# Editing a minibinder against replication factor A protein 3

The binder covers a largely hydrophobic surface of the target, formed by a helical stretch, neighbouring strands and loops, with charged residues around its rim. The target is replication factor A protein 3 from the Closterium peracerosum-strigosum-littorale complex, possibly just one domain of it. The 71-residue binder meets it mainly through its first and third helices.

Target: MDLSDPSPMVNGEQMRRFVGRKIRTVLRVVRVDPGVITAQTCDNATVTVRAVARSPWDDSQFVEVIGVPENDTTIREESSTAFGNNFDQGNYNQLCTLVHGEFHSLFLPS

Starting binder: MDEAEEAMELIDLLIDFLKNIKDPNSGPLIKKLKEKKKEMESSEDEEEKKDIVKEVVRGFLKYLNLKKDDN

Computed backbone of the complex, before any changes:
Amino acid sequence: MDLSDPSPMVNGEQMRRFVGRKIRTVLRVVRVDPGVITAQTCDNATVTVRAVARSPWDDSQFVEVIGVPENDTTIREESSTAFGNNFDQGNYNQLCTLVHGEFHSLFLPS
Amino acid sequence: MDEAEEAMELIDLLIDFLKNIKDPNSGPLIKKLKEKKKEMESSEDEEEKKDIVKEVVRGFLKYLNLKKDDN
């Protein structure tokens, strides 16, 4: 079992350091178009997701995407999970901040 | 300045995150994290506190990797 290459949790600012590398982040869905999702990160950056399917993007306000950022604002989806309509993005942003700050050596072993 | 205080905040944020994702399989981890928080609160040994934090993070990452595989 290889845990050394997880999909790290990121906010929008942190995602810039992971272009070309798999990440996970929870997004607030703004608009769903065929193959293209417009959403906001937990730190309120606007991003575009190249989606695999309309579900779960078309019936959940918050969706966790696991995918690869192609640039600072675009993510190629590998998978996604609905988190429903009551997810606390403020809490998630605080968590991302601690993950990449004080505790980064425990969460990001590379 | 207080590493134990930040570790307690981390545990609280992880618990809240797990409660927010509505995964029925997260219950045992939530319970374990609450127990680890109590251990942190009662410990007077700084090395023990560091070990608790490492165990918490490792358990959470293991959970995330198992959840990913079930996708």

All structures and binding effects here are computed by modelling, not measured. Every edit is to the binder, and each variant is compared with the parent, the best design up to that point.

## I21Y + V53I

The binder's loop residue I21 rests on target F83, and V53 in helix 3 on target F103. What happens when both grow?

Prediction: The modelled interaction gets stronger, and both edits pass into the parent. Y21 keeps target F83, adds packing on E64 and T81, and hydrogen-bonds to R24 and E64. I53 reaches target L106 as well as F103. Tyrosine plausibly suits a spot where hydrophobic surface meets charged residues, though either edit could supply the gain.

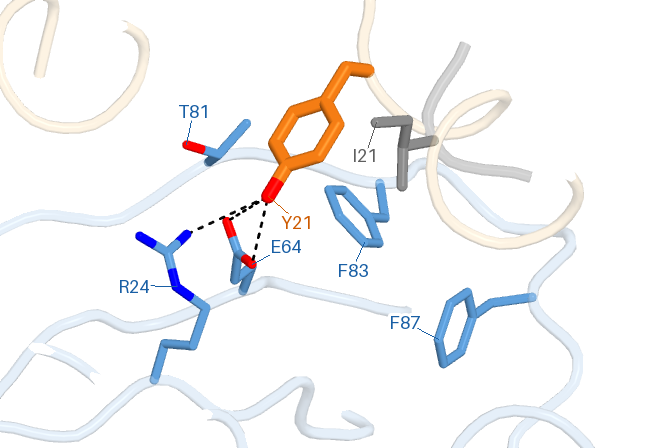
I21Y near target R24, E64, T81 and F83, with the old side chain gray, the new one orange and target residues blue. These views use one predicted model apiece and draw its polar contacts as dashes; only those that persist from model to model count as bonds in the text.

## Y21W + L61I

Y21 hydrogen-bonds to target R24 and E64, while L61 in helix 3 lies against target F107. Can a larger ring and a leucine isomer stand in?

Prediction: The pair is predicted to impair binding severely, leaving no reliable pose. Tryptophan lacks the hydroxyl, and isoleucine branches closer to the backbone; either might spoil the fit. The parent stays.

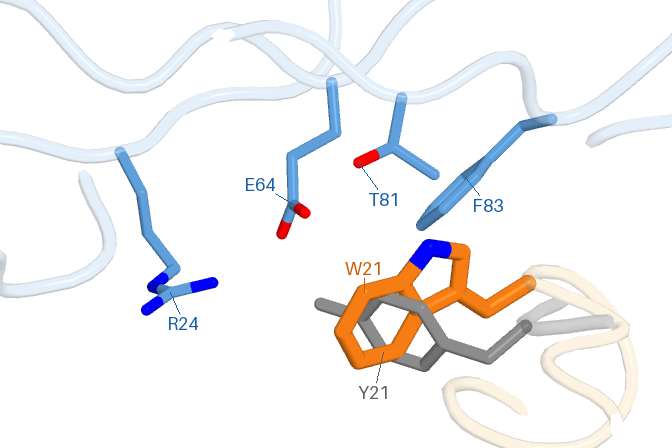
Y21W overlaid on the parent's pose, beside target R24, E64 and F83.

## V57R

V57 in helix 3 touches target L106 and F107. How does arginine fare here?

Prediction: This is a far poorer predicted binder, with no dependable placement, and is dropped. A long, charged side chain is probably hard to accommodate against these hydrophobic residues.

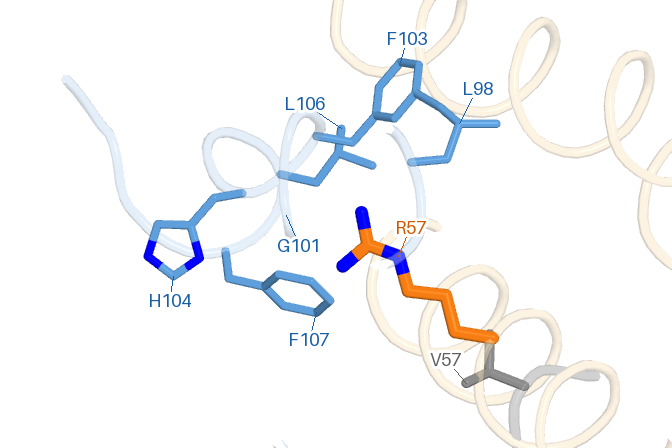
V57R with target F103, L106 and F107.

## A7L + Y21F

A7 in helix 1 contacts target F103, and Y21 bonds to target R24 and E64. What follows from enlarging one and removing the other's hydroxyl?

Prediction: The edits are predicted to be strongly deleterious and are discarded. The model cannot settle on a complex. Leucine may crowd target F103, and phenylalanine cannot make tyrosine's side-chain hydrogen bonds, but the effects are not separated.

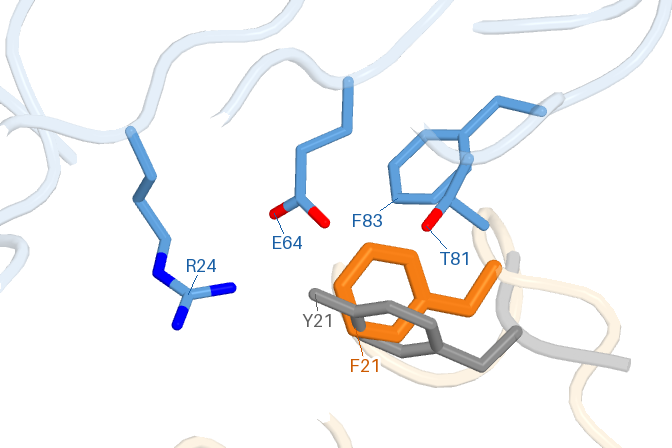
Y21F overlaid on the parent's pose, near target R24, E64 and F83.

## L13H + L64D

L13 in helix 1 sits against target N91, Q94 and L95; L64 in helix 3 leans on target R24. Do these partly polar surroundings suit polar replacements?

Prediction: The modelled interaction gets much weaker, and the pose becomes uncertain. Aspartate might in principle pair with target R24, but losing the leucines' nonpolar packing may cost more. The parent is unchanged.

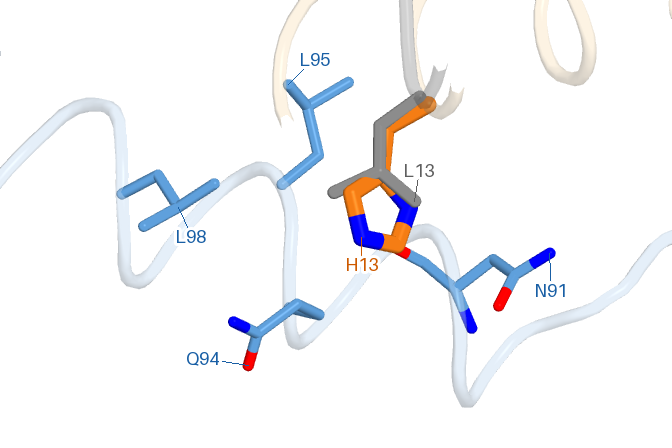
L13H overlaid on the parent's pose, with target N91, Q94 and L95.

## N20R

N20, at the end of helix 1, lies against target F83 and F87. Arginine can stack on aromatic rings, so what does it do here?

Prediction: It is predicted to impair binding greatly and is not kept. No trustworthy pose emerges. The site may favor asparagine's compact, neutral amide, although the contacts do not establish why.

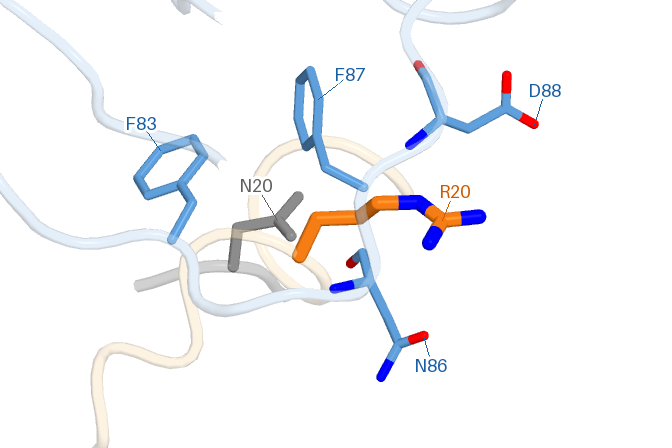
N20R overlaid on the parent's pose, near target F83 and F87.

## E3P + V57L

E3, early in helix 1, lies close to the like-charged target E102, and V57 touches target L106 and F107. What comes of removing that charge and lengthening the valine?

Prediction: The variant is a much poorer predicted binder, so the parent stands. P3 touches target L106, while L57 trades L106 and F107 for target F103. The binder's E6 and A7 lose target F103, and Y21 loses target T81, though F17 gains target F87. Leucine may be too large for valine's niche, or proline may disturb the helix's seating.

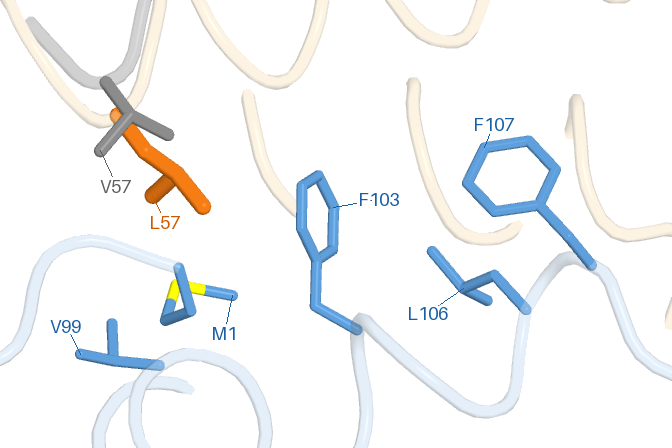
V57L among target F103, L106 and F107.

## I53Y

I53 in helix 3 meets target F103 and L106. Is an aromatic ring a match for them?

Prediction: Tyrosine is predicted to be highly deleterious, with no convincing docked arrangement, and isoleucine stays. Since valine and isoleucine both fit, the likely problem is the ring's bulk or its polar tip.

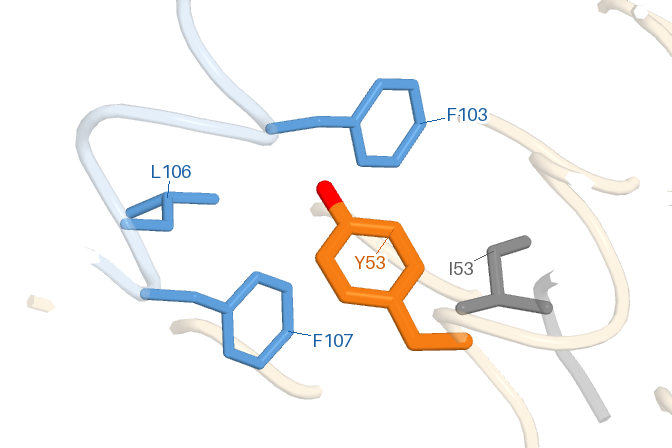
I53Y beside target F103, L106 and F107.

## L10R + N20T

In helix 1, L10 nestles among target L98, F103 and F107, and N20 contacts target F83 and F87. How do arginine and threonine compare?

Prediction: The modelled interaction gets far weaker, and the binder cannot be placed with confidence. Burying a charge in L10's hydrophobic pocket is a likely cause, though threonine may contribute. Neither edit is retained.

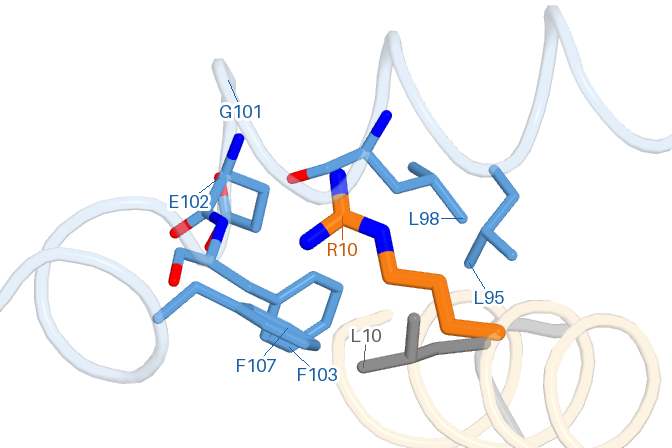
L10R overlaid on the parent's pose, among target L98, F103 and F107.

## K68E

K68 in helix 3 sits near another positive residue, target K22. What does reversing its charge do?

Prediction: The edit is predicted to improve binding and joins the parent. E68 forms a salt bridge with target R24, hydrogen-bonds to the side chain and backbone of S7, and packs against P6, S7, R24 and I66. The binder's L14 also gains target F107, and L64 gains target P6, while Y21 loses target T81. Replacing repulsion with a complementary charge probably anchors this end of the helix.

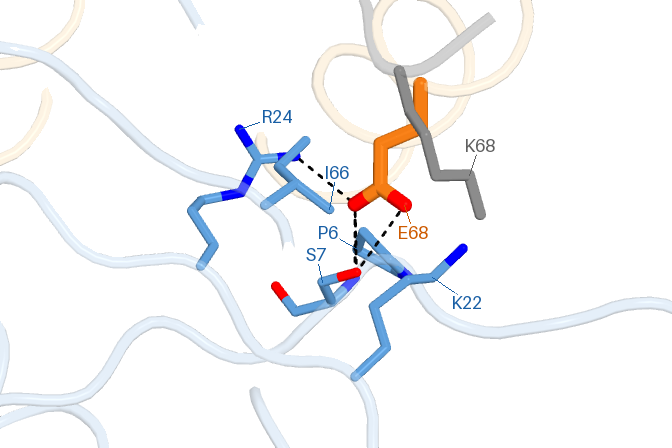
K68E with target P6, S7, K22, R24 and I66.

## L13F + L64A

L13 contacts target N91, Q94 and L95, and L64 now touches target P6 and R24. What if the first grows and the second shrinks?

Prediction: This is a far poorer predicted binder and is set aside. The pose shifts: F13 adds target L98, A64 exchanges its partners for target M9, and the binder's E6 leaves target F103. The redistributed bulk may tilt the binder, so new contacts need not mean a better fit.

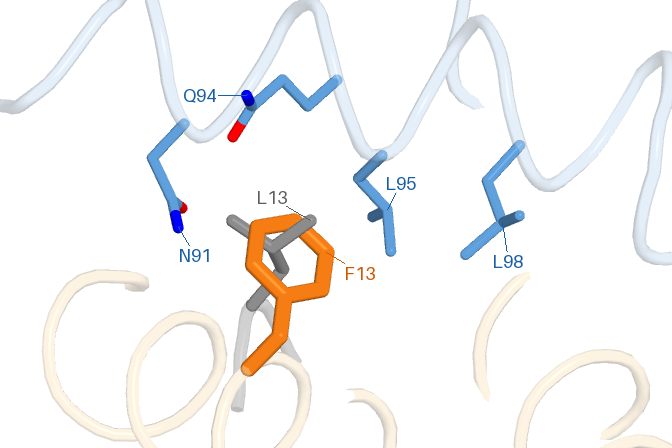
L13F against target N91, Q94, L95 and L98.

## F17H + I53E

F17 in helix 1 is surrounded by target M9, F83, Y92 and L95, while I53 rests on target F103. Can these sites take polar side chains?

Prediction: The combination is predicted to be severely deleterious, and no well-defined complex remains. Both edits put water-loving groups against hydrophobic surface, so either could be responsible. The parent stays.

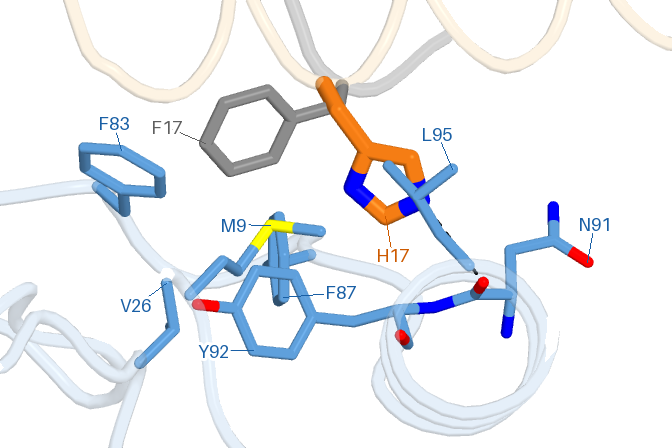
F17H with target M9, F83, Y92 and L95.

## Y21F + F60Y

Y21 bonds to target R24 and E64, and F60 in helix 3 lies on target M9 and F107. Does it matter which ring carries a hydroxyl?

Prediction: The modelled interaction gets weaker, and the swap is not adopted. F21 still packs against target E64 and F83 but loses the hydrogen bonds. Y60 keeps the same neighbours without gaining a bond, and the binder's L14 loses target F107. The hydroxyl seems better placed at 21, though the edit at 60 may share the cost.

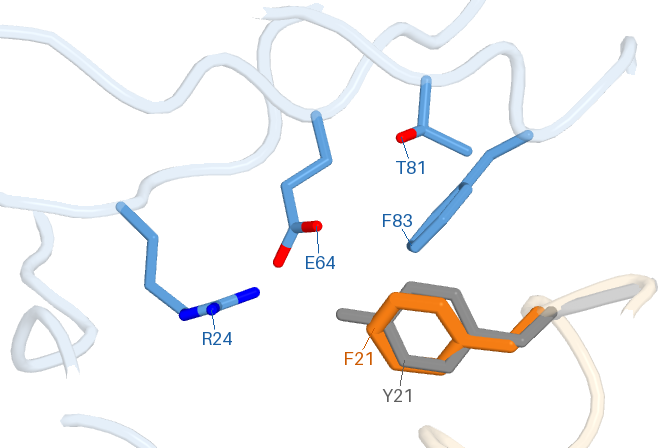
Y21F beside target R24, E64 and F83.

## E3M + E68D

E3 lies near target E102, and E68 engages target P6, S7, R24 and I66. What is the effect of neutralizing one acid and shortening the other?

Prediction: The pair is predicted to be about neutral, so the parent is retained. M3 finds no lasting partner. D68 preserves the bonds to target S7 and R24 but, apart from P6, gives up its packing. Those polar bonds may be what matters most at 68, unless the two edits offset each other.

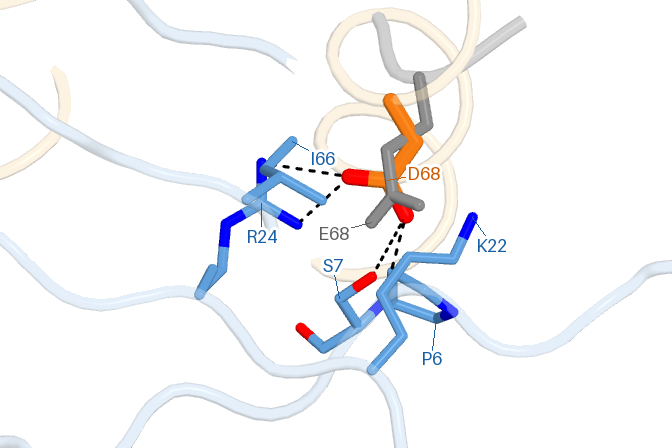
E68D near target P6, S7, R24 and I66.

## V57R + E68D

V57 touches target L106 and F107, and E68 bonds to target S7 and R24. How do these previously tried edits behave together?

Prediction: They are predicted to impair binding heavily, with no credible pose, and are dropped. V57R is the likely cause, since it has this effect alone and D68 is tolerated alongside M3.

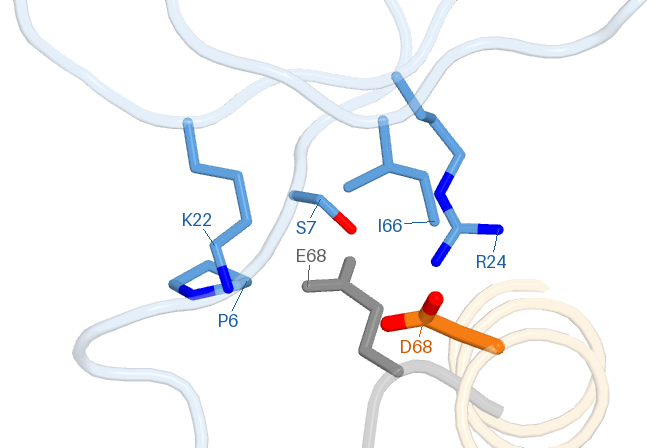
E68D with target S7, K22 and R24.

## L10M + E68F

L10 fills the space between target L98, F103 and F107, while E68 pairs with target R24 and S7. What do methionine and phenylalanine offer?

Prediction: The modelled interaction gets much weaker and its geometry is unresolved, so the parent remains. Phenylalanine cannot make the salt bridge or side-chain hydrogen bonds. Methionine is the milder change, but its share is unknown.

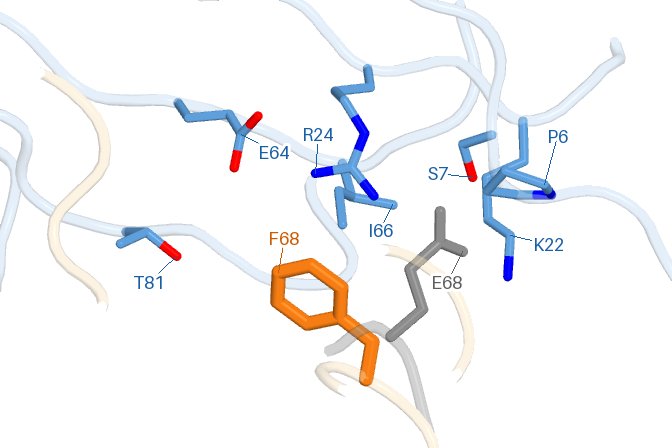
E68F overlaid on the parent's pose, near target S7, R24 and I66.

## E6L + E9L

In helix 1, E6 touches target F103 and lies near the like-charged E102. E9 hydrogen-bonds to target Q94 and packs against Q94 and L98. What happens when both become leucine?

Prediction: The variant is a better predicted binder and becomes the parent. L6 packs on target E102 and F103, and L9 keeps target L98 while losing Q94. Less repulsion and more hydrophobic cover plausibly outweigh the lost hydrogen bond, though neither edit can be credited alone.

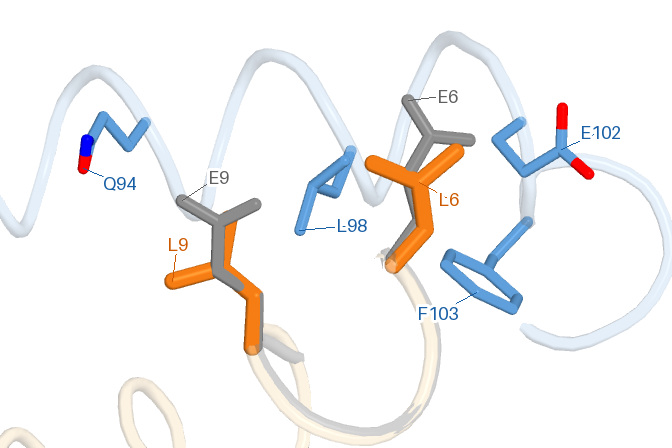
E6L + E9L with target Q94, L98, E102 and F103.

## N20I + D69E

N20 contacts target F83 and F87, while D69 in helix 3 has no persistent target partner. How do a hydrophobic residue and a longer acid fare?

Prediction: The edits are predicted to be strongly deleterious and are not kept. The binder's placement becomes unreliable. Suspicion falls on position 20, where every replacement tried accompanies a large predicted loss, but the contacts do not explain why isoleucine would clash with aromatic neighbours.

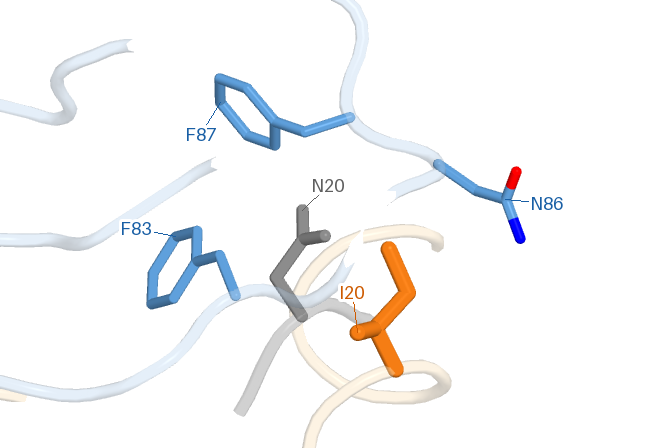
N20I beside target F83, N86 and F87.

## The best design

The best design carries E6L + E9L + I21Y + V53I + K68E. It is a far better predicted binder than the start, with a confidently modelled interface.

Final binder: MDEAELAMLLIDLLIDFLKNYKDPNSGPLIKKLKEKKKEMESSEDEEEKKDIIKEVVRGFLKYLNLKEDDN

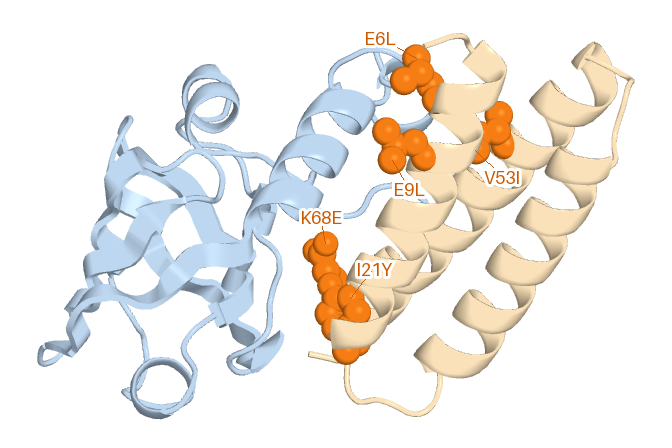
The final complex, with the target pale blue, the binder pale orange and side chains that differ from the start as orange spheres.

## What this target wants

The predictions favor a closely fitted hydrophobic core. Binder L10, I53, V57, F60 and L61 cover the target patch around F103 and F107, and leucines at 6 and 9 extend that cover to target E102 and L98. Binder L13, L14 and F17 lie along target L95, with F17 also reaching F83 and Y92, and L64 rests on target P6 and R24. Many of these were edited only in pairs, so their individual preferences are tentative.

At the rim, the predictions favor specific polar partners: tyrosine at binder position 21 for target R24 and E64, and an acid at 68 for target S7 and R24. Asparagine remains the safest choice at 20.

They disfavor arginine at binder positions 20 and 57, tyrosine at 53 and lysine at 68. More broadly, they argue against putting charge into the hydrophobic core or changing the size of its side chains by much.